# Editing a minibinder against carboxymuconolactone decarboxylase

The target is carboxymuconolactone decarboxylase from the PVC group, possibly a single domain of it.

Target sequence: MNKEEIGLKRIQEILGPEAHKLIERFSNISEDFAKYVVELAYGDFYARDGLSDKTREVAAVSTLISQGNTGLPLKAHIRGMLNVGHTQQEVIELLLFLIPYIGFPHIVDAFMTAETVFNEM

Starting minibinder: SEGRRRLAALKEMAQRLLELSAKGQKPSMLRRYFRWATSQFLQRFLGATEEQAEDFLDNHSLEELAAFFEDLEEEVEDDEDFDDDQFDYFN

In silico complex, binder last:
Amino acid sequence: MNKEEIGLKRIQEILGPEAHKLIERFSNISEDFAKYVVELAYGDFYARDGLSDKTREVAAVSTLISQGNTGLPLKAHIRGMLNVGHTQQEVIELLLFLIPYIGFPHIVDAFMTAETVFNEM
Amino acid sequence: SEGRRRLAALKEMAQRLLELSAKGQKPSMLRRYFRWATSQFLQRFLGATEEQAEDFLDNHSLEELAAFFEDLEEEVEDDEDFDDDQFDYFN
Repeated sequence: MNKEEIGLKRIQEILGPEAHKLIERFSNISEDFAKYVVELAYGDFYARDGLSDKTREVAAVSTLISQGNTGLPLKAHIRGMLNVGHTQQEVIELLLFLIPYIGFPHIVDAFMTAETVFNEM
Repeated sequence: SEGRRRLAALKEMAQRLLELSAKGQKPSMLRRYFRWATSQFLQRFLGATEEQAEDFLDNHSLEELAAFFEDLEEEVEDDEDFDDDQFDYFN
């Protein structure tokens, strides 16, 4: 498979059957950006053997929260944790564990985003 | 069911692509994702080989695909367990 085909497979596996909504939004602004998301992020970085999907999603969610991201990327990757096999309780445990490292205000925001994802599942 | 979730997404994509086409817009990555996702759906849930799925896509317009997904969604409406290639649609 080439990078495009790998990326199309991986973005659906990580973000779920609604990945097309993100692809459309990116394509409406820049086809090149949509291509980089599919082919580079999902077709290369998510195609590497060195970490499991479960590990990668924990790292992605933790990093996004520490940046103060409360928008679409955080929501997509909390859903990504569930899609790759984490339970809702494991999402909760991750957020609790991050309190001493990130702090209560960012984790409060992350819990609100997780609640939204859980209610949609 | 995963099959029903994927079917709903494909129906939505087909309808959205028709709307964009009516406005003269043809988003390249979304169209390629739709083709890939349709091929995977036909193979996993409807029993197609890869070659049958690609042939199906080559011989159906976007409008025909939108109708196909809408009709299929109605047919499987009561099947919460619509999953992997138990439909031998391509025998």

Every structure and binding outcome here was predicted by computer, and none was measured.

1. R6Y/A37E was predicted to bind far more weakly than the starting design. The binder's Arg6, in helix 1, had hydrogen-bonded to target Gln12, which Ala37 in helix 2 only grazed. The edited binder could not be placed reliably, so whether the bulky ring or the new charge was responsible remained unclear.

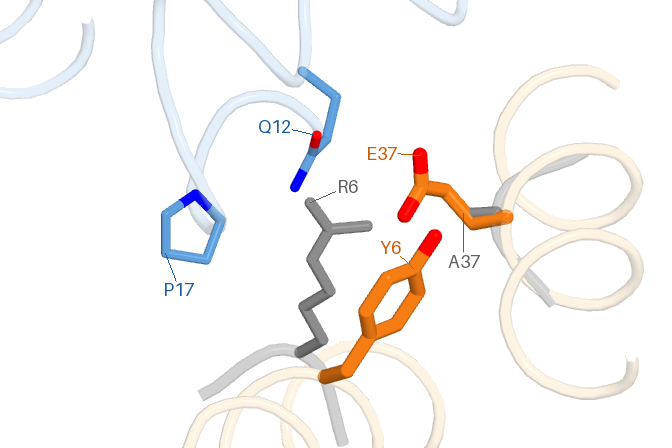
R6Y/A37E near target Gln12 and Pro17, with old side chains gray, new ones orange and target residues blue. Here and below, any dashes link polar atoms that lie close in one sampled model; a bond that most other predictions lack is treated as absent in the text.

2. E12Q/R16N was predicted to be strongly deleterious. On binder helix 1, Glu12 had hydrogen-bonded to target His20, and Arg16 had formed a salt bridge with target Glu24. No trustworthy complex emerged, plausibly because both charges were gone and asparagine lacks arginine's reach.

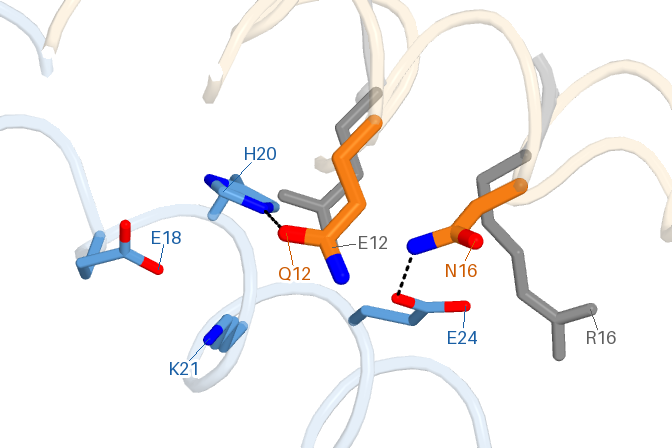
E12Q/R16N with target His20, Lys21 and Glu24.

3. With E12S/M13Q, the design was predicted to bind more weakly. The binder's short Ser12 lost the hydrogen bond to target His20, while Gln13 rested against that histidine as methionine had and added a hydrogen bond of its own. That bond apparently could not replace the glutamate's.

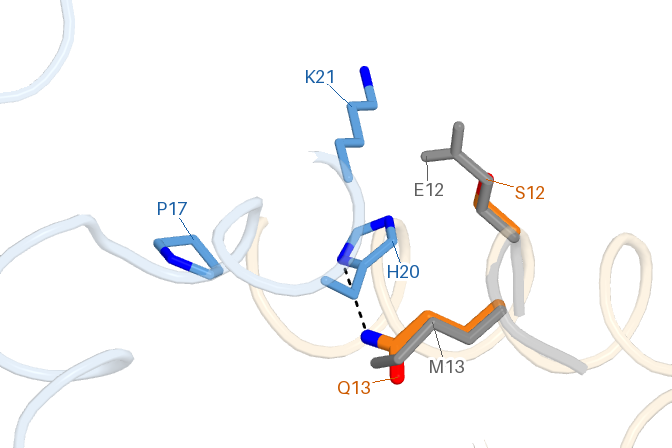
E12S/M13Q beside target Pro17, His20 and Lys21.

4. L20M/P27A/L30K was predicted to bind much more weakly, and left no dependable model of the complex. The binder's Leu20 and loop residue Pro27 had only skimmed the target, but Leu30 in helix 2 had nestled against target His20, Ile23 and Glu24. Putting a charge into that partly nonpolar site was the likeliest problem.

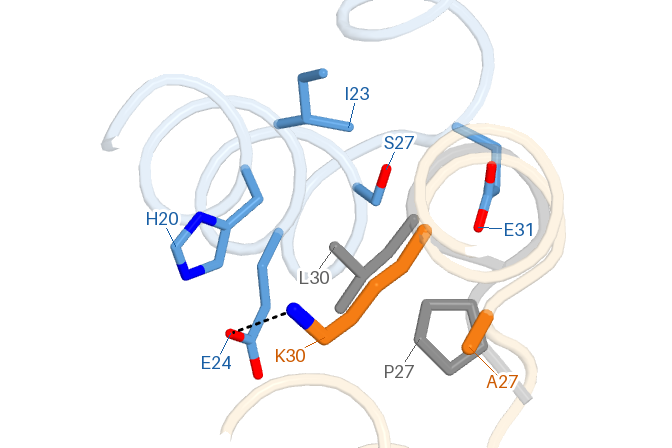
P27A/L30K with target His20, Ile23, Glu24, Ser27 and Glu31.

5. Y33S/W36Y was predicted to be highly deleterious. In helix 2, the binder's Tyr33 had lain among target Leu8, Ile11, Gln12, His20 and Ile23, hydrogen-bonding to Gln12, while Trp36 covered target Leu8, Lys9 and Gln12. The new binding mode was uncertain, but serine would probably leave much of the tyrosine's site empty.

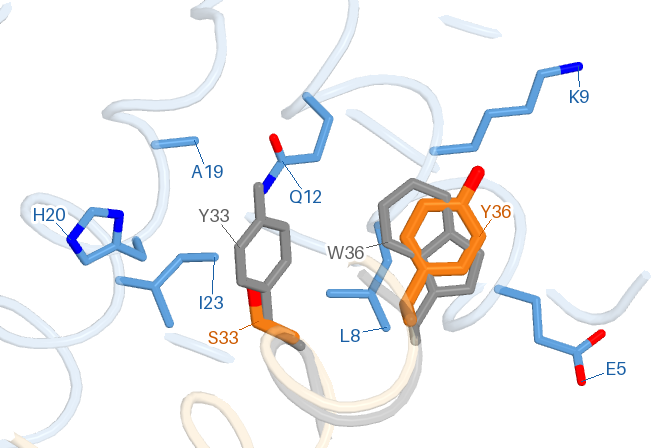
Y33S/W36Y among target Leu8, Lys9, Gln12, His20 and Ile23.

6. R6W/Y33D was also predicted to bind far more weakly, with no reliable placement on the target. Both of the replaced binder residues had hydrogen-bonded to target Gln12. Aspartate at 33 seemed especially costly, since it would put a small, charged group beside the target's leucine and isoleucines.

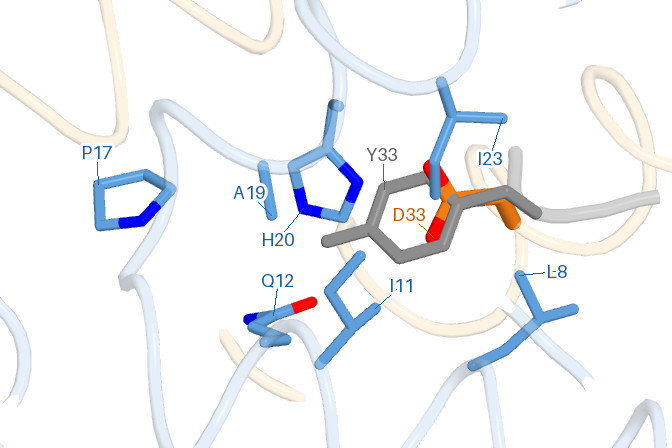
Y33D with target Leu8, Ile11, Gln12, His20 and Ile23.

7. E12Q/P27F/L30M was predicted to be deleterious. The binder's Gln12 merely brushed target His20, and Met30 kept target Glu24 but lost His20 and Ile23. Binder Phe27 gained a backbone hydrogen bond to target Glu31 as Met29 lost one. That looked like an even trade, leaving the thinner contact around His20 as a possible cause.

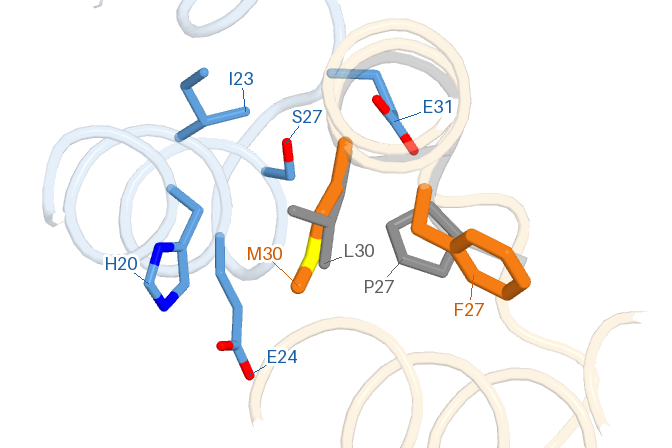
P27F/L30M near target His20, Ile23, Glu24 and Glu31.

8. L20Y/W36Y was predicted to bind more tightly and became the current lead. Where the binder's Leu20 had hardly reached target Glu24, Tyr20 lay against Glu24 and Asn28 and hydrogen-bonded to both. Tyr36 retained the tryptophan's partners, target Leu8, Lys9 and Gln12. Elsewhere, binder Arg6 and Tyr33 lost their hydrogen bonds to target Gln12, and Leu30 slipped off target His20. The new polar contacts at 20 plausibly outweighed these losses, though neither edit was tested alone.

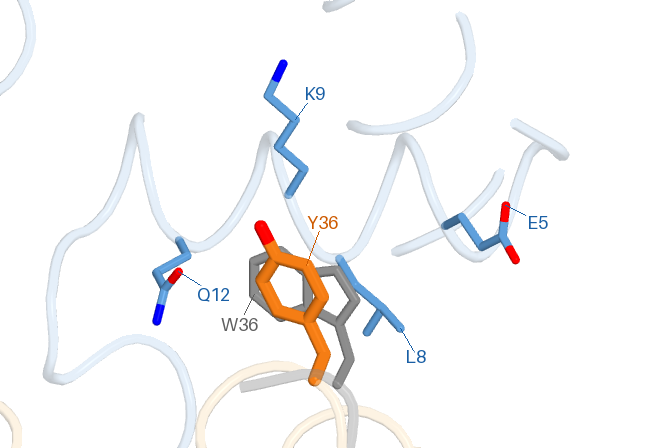
W36Y against target Glu5, Leu8, Lys9 and Gln12.

9. Y20K/S28K/A37S was predicted to be neutral relative to the current lead, which stayed in place. The binder's Lys20 formed a salt bridge with target Glu24 and a hydrogen bond to Asn28, suggesting that another long hydrogen-bond donor could stand in for tyrosine. Binder Lys28 kept the backbone bond to target Glu31. Binder Ser37, Arg6 and Tyr33 all gained hydrogen bonds to target Gln12, to no net benefit.

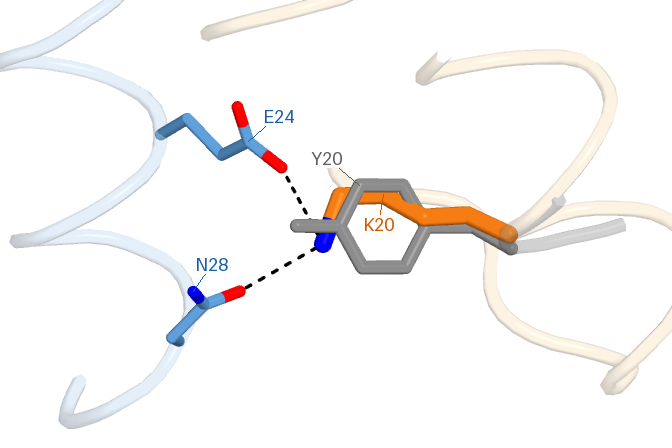
Y20K beside target Glu24 and Asn28.

10. M13Q/S28D was predicted to bind about as tightly as the current lead. The binder's Gln13 still leaned on target His20, and Asp28 preserved the bond to target Glu31, a backbone contact that needs no particular side chain. The tolerance of M13Q here pointed to E12S as the likelier liability in design 3.

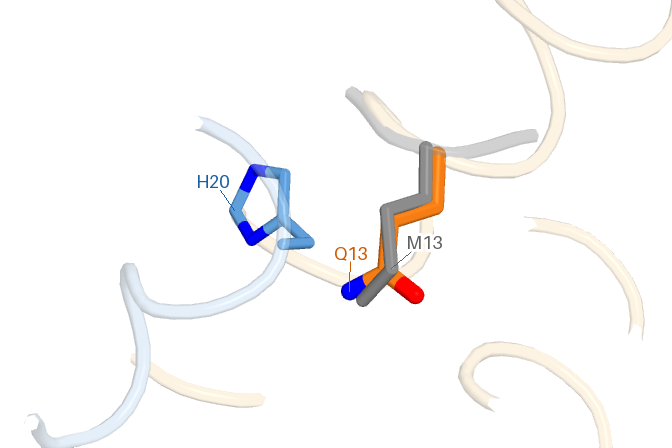
M13Q next to target His20.

11. The R6F/E12W design was predicted to bind more weakly. The binder's Phe6 settled against target Gln12, and Trp12 spread across target His20, Lys21 and Glu24. However, the hydrogen bond to His20 vanished, and binder Arg16 no longer lay snugly against Glu24. Broader coverage seemed a poor substitute for those interactions.

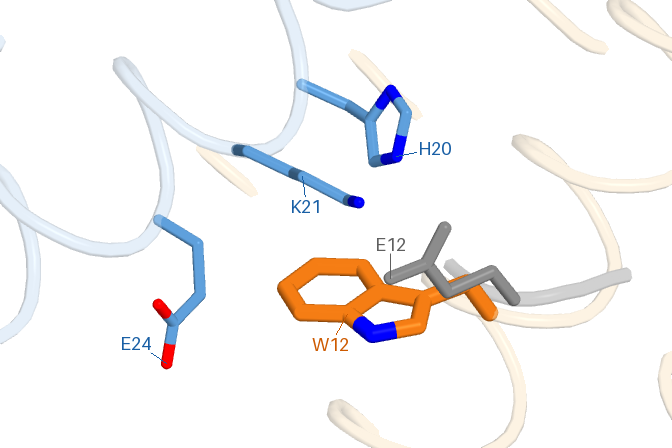
E12W with target His20, Lys21 and Glu24.

12. R5E/Y33T was predicted to be deleterious. Binder position 5 only grazed target Pro17 with either residue. Thr33, however, reached only target Leu8 and Ile23, giving up Ile11, Gln12 and His20, and binder Met29 and Leu30 both lost Ile23. The aromatic ring probably both filled its own site and steadied its neighbors.

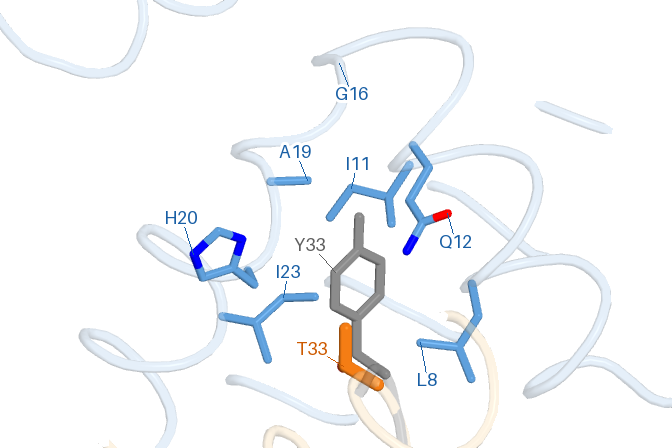
Y33T among target Leu8, Ile11, Gln12, His20 and Ile23.

13. R6S/Y36F left predicted binding essentially unchanged and was not kept. The binder's Arg6 was already marginal in the current lead, and Ser6 just skimmed target Pro17. Phe36 covered target Leu8, Lys9 and Gln12 as tyrosine had, implying that the ring mattered more than the hydroxyl.

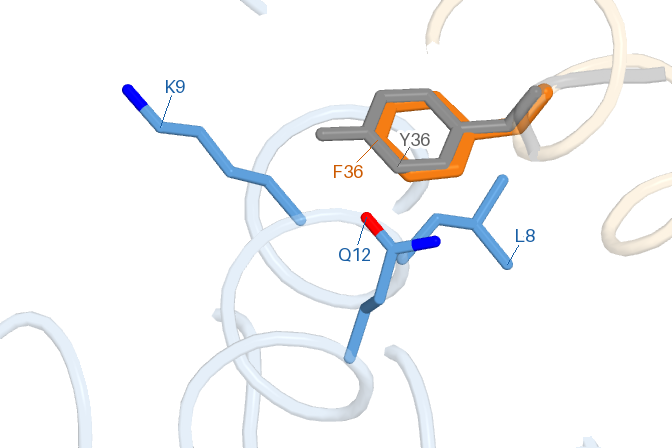
Y36F against target Leu8, Lys9 and Gln12.

14. E12K/M29A/Y36R was predicted to bind far more weakly. The binder's Lys12 lost the hydrogen bond to target His20, and Arg36 held only target Leu8. At the start of helix 2, Ala29 kept its backbone bond to target Glu31 but gave up the methionine's fit among Ile23, Ala34, Lys35 and Val38. All three sites suffered, so no single edit could be blamed.

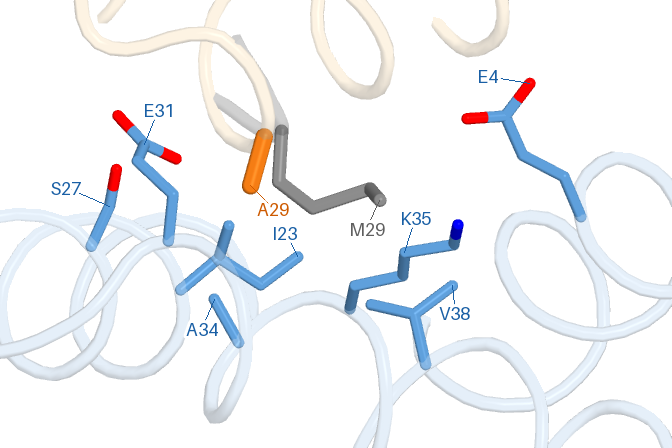
M29A with target Ile23, Glu31, Ala34, Lys35 and Val38.

15. Q25R/L30F/Q40S was predicted to be beneficial and became the current lead, retaining L20Y/W36Y. The binder's Phe30 stayed against target Glu24 and left Ile23, while it and Met29 each gained a backbone hydrogen bond to target Ser27. Binder Arg5 also settled onto target Pro17. Arg25, in the binder's loop, came only fleetingly within reach of target Asn28, and Ser40 grazed target Gln12 as glutamine had. Better seating of the start of helix 2 may explain the gain, but no edit was isolated.

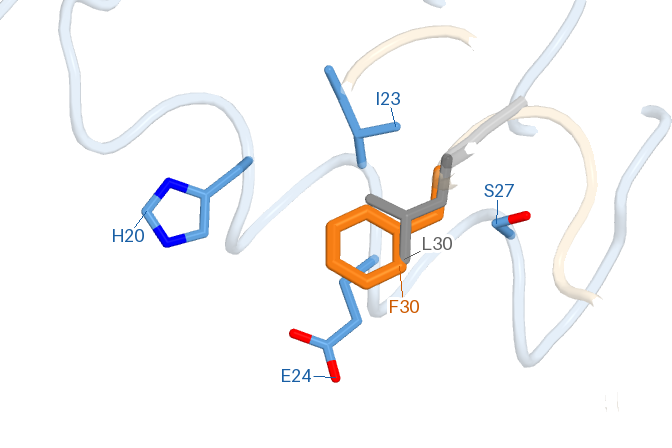
L30F near target His20, Ile23, Glu24 and Ser27.

16. R16Y/Y33Q/Y36Q was predicted to be severely deleterious, and its position on the target was unresolved. It removed the binder's salt bridge to target Glu24 along with both helix 2 rings that had covered target Leu8 and Gln12. Flexible, polar glutamines were presumably poor replacements for those broad, flat surfaces.

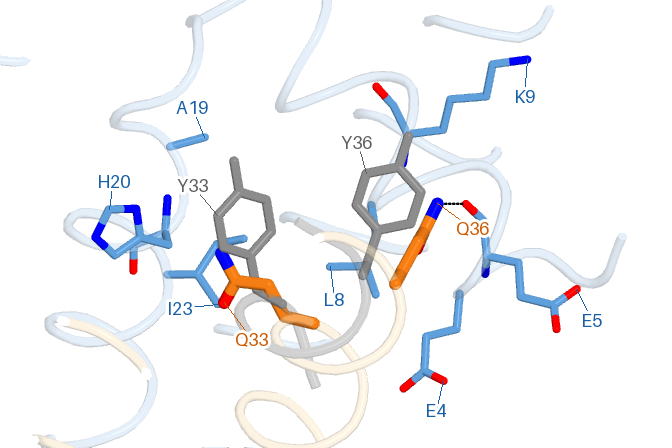
Y33Q/Y36Q with target Leu8, Lys9, His20 and Ile23.

17. With R5H/A37V/S40P, binding was predicted to weaken. The binder's His5 lost target Pro17, Val37 remained at the fringe of target Gln12, and Pro40 made no lasting contact. Farther away, the hydrogen bonds from binder Glu12 to target His20 and from binder Tyr20 to target Asn28 disappeared, as did the contact of binder Tyr33 with target Ile11. Proline may have distorted helix 2 and shifted the interface.

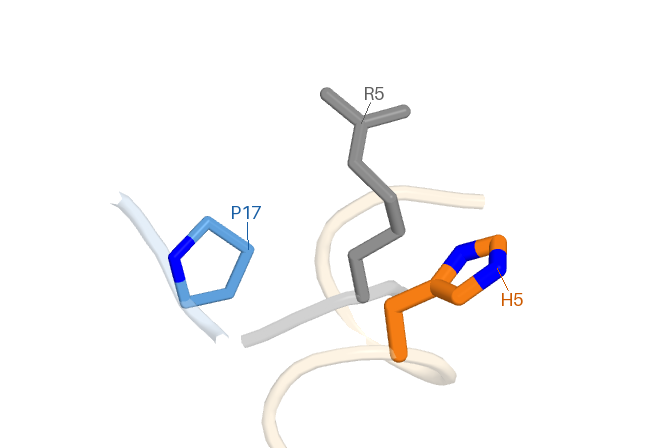
R5H beside target Pro17.

18. A9E/E12V/R16Y was predicted to bind much more weakly. The binder's Glu9 gained contact with target Pro17 and His20, but Val12 lost the hydrogen bond to His20 and Tyr16 the salt bridge to target Glu24. Binder Tyr20 also lost its bond to target Asn28. As in design 2, this stretch of the target seemed to need its charged partners.

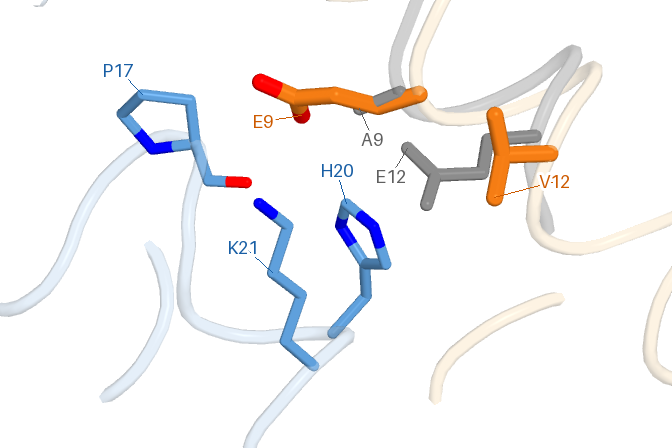
A9E/E12V near target Pro17, His20 and Lys21.

19. S28E/D55E was predicted to be neutral and was not carried forward. The binder's Glu28 kept the backbone hydrogen bond to target Glu31, though not the one to Ser27. Position 55, in binder helix 3, had no persistent target contact with either residue.

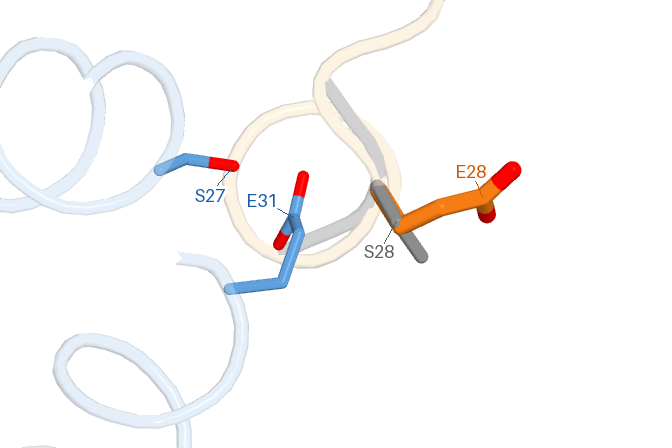
S28E with target Ser27 and Glu31.

The best design overall was design 15, carrying L20Y/Q25R/L30F/W36Y/Q40S. It was predicted to bind far more tightly than the starting design, and its interface was modelled with confidence.

Final sequence: SEGRRRLAALKEMAQRLLEYSAKGRKPSMFRRYFRYATSSFLQRFLGATEEQAEDFLDNHSLEELAAFFEDLEEEVEDDEDFDDDQFDYFN

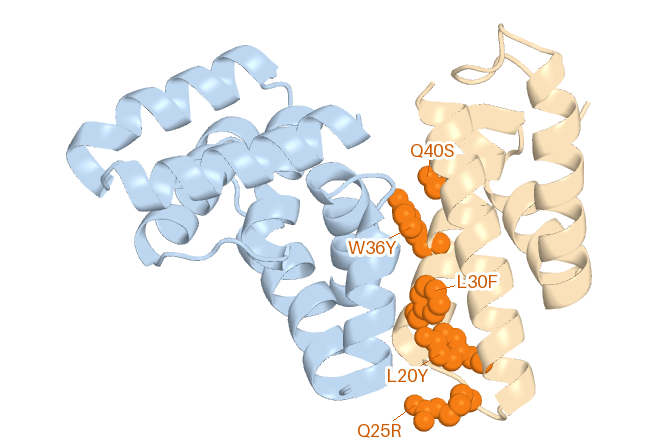
The final complex, with the target pale blue, the binder pale orange and side chains that differ from the start as orange spheres.

Because edits always came in groups, what this target wants is an inference. On binder helix 2, the predictions favor a large aromatic at 33, reaching target Leu8, Ile11, Gln12, His20 and Ile23, and another at 36, where tyrosine and phenylalanine both covered target Leu8, Lys9 and Gln12. They favor a long nonpolar residue at 29 for the target's Ile23, Ala34, Lys35 and Val38, and phenylalanine at 30, with the backbone of 28 to 30 bonding to target Ser27 and Glu31. Binder Arg32 paired with target Glu4 but was never varied.

On binder helix 1, the predictions favor polar matches: glutamate at 12 for target His20, arginine at 16 for target Glu24, and tyrosine or lysine at 20 for target Glu24 and Asn28. Binder positions 13 and 28 appeared more forgiving.

The predictions argue against replacing the binder's Glu12, Arg16 or Tyr33, since every design that did so was expected to bind more weakly. Less certainly, they also disfavor aromatics at 6, alanine at 29, lysine at 30, arginine or glutamine at 36, and proline within helix 2.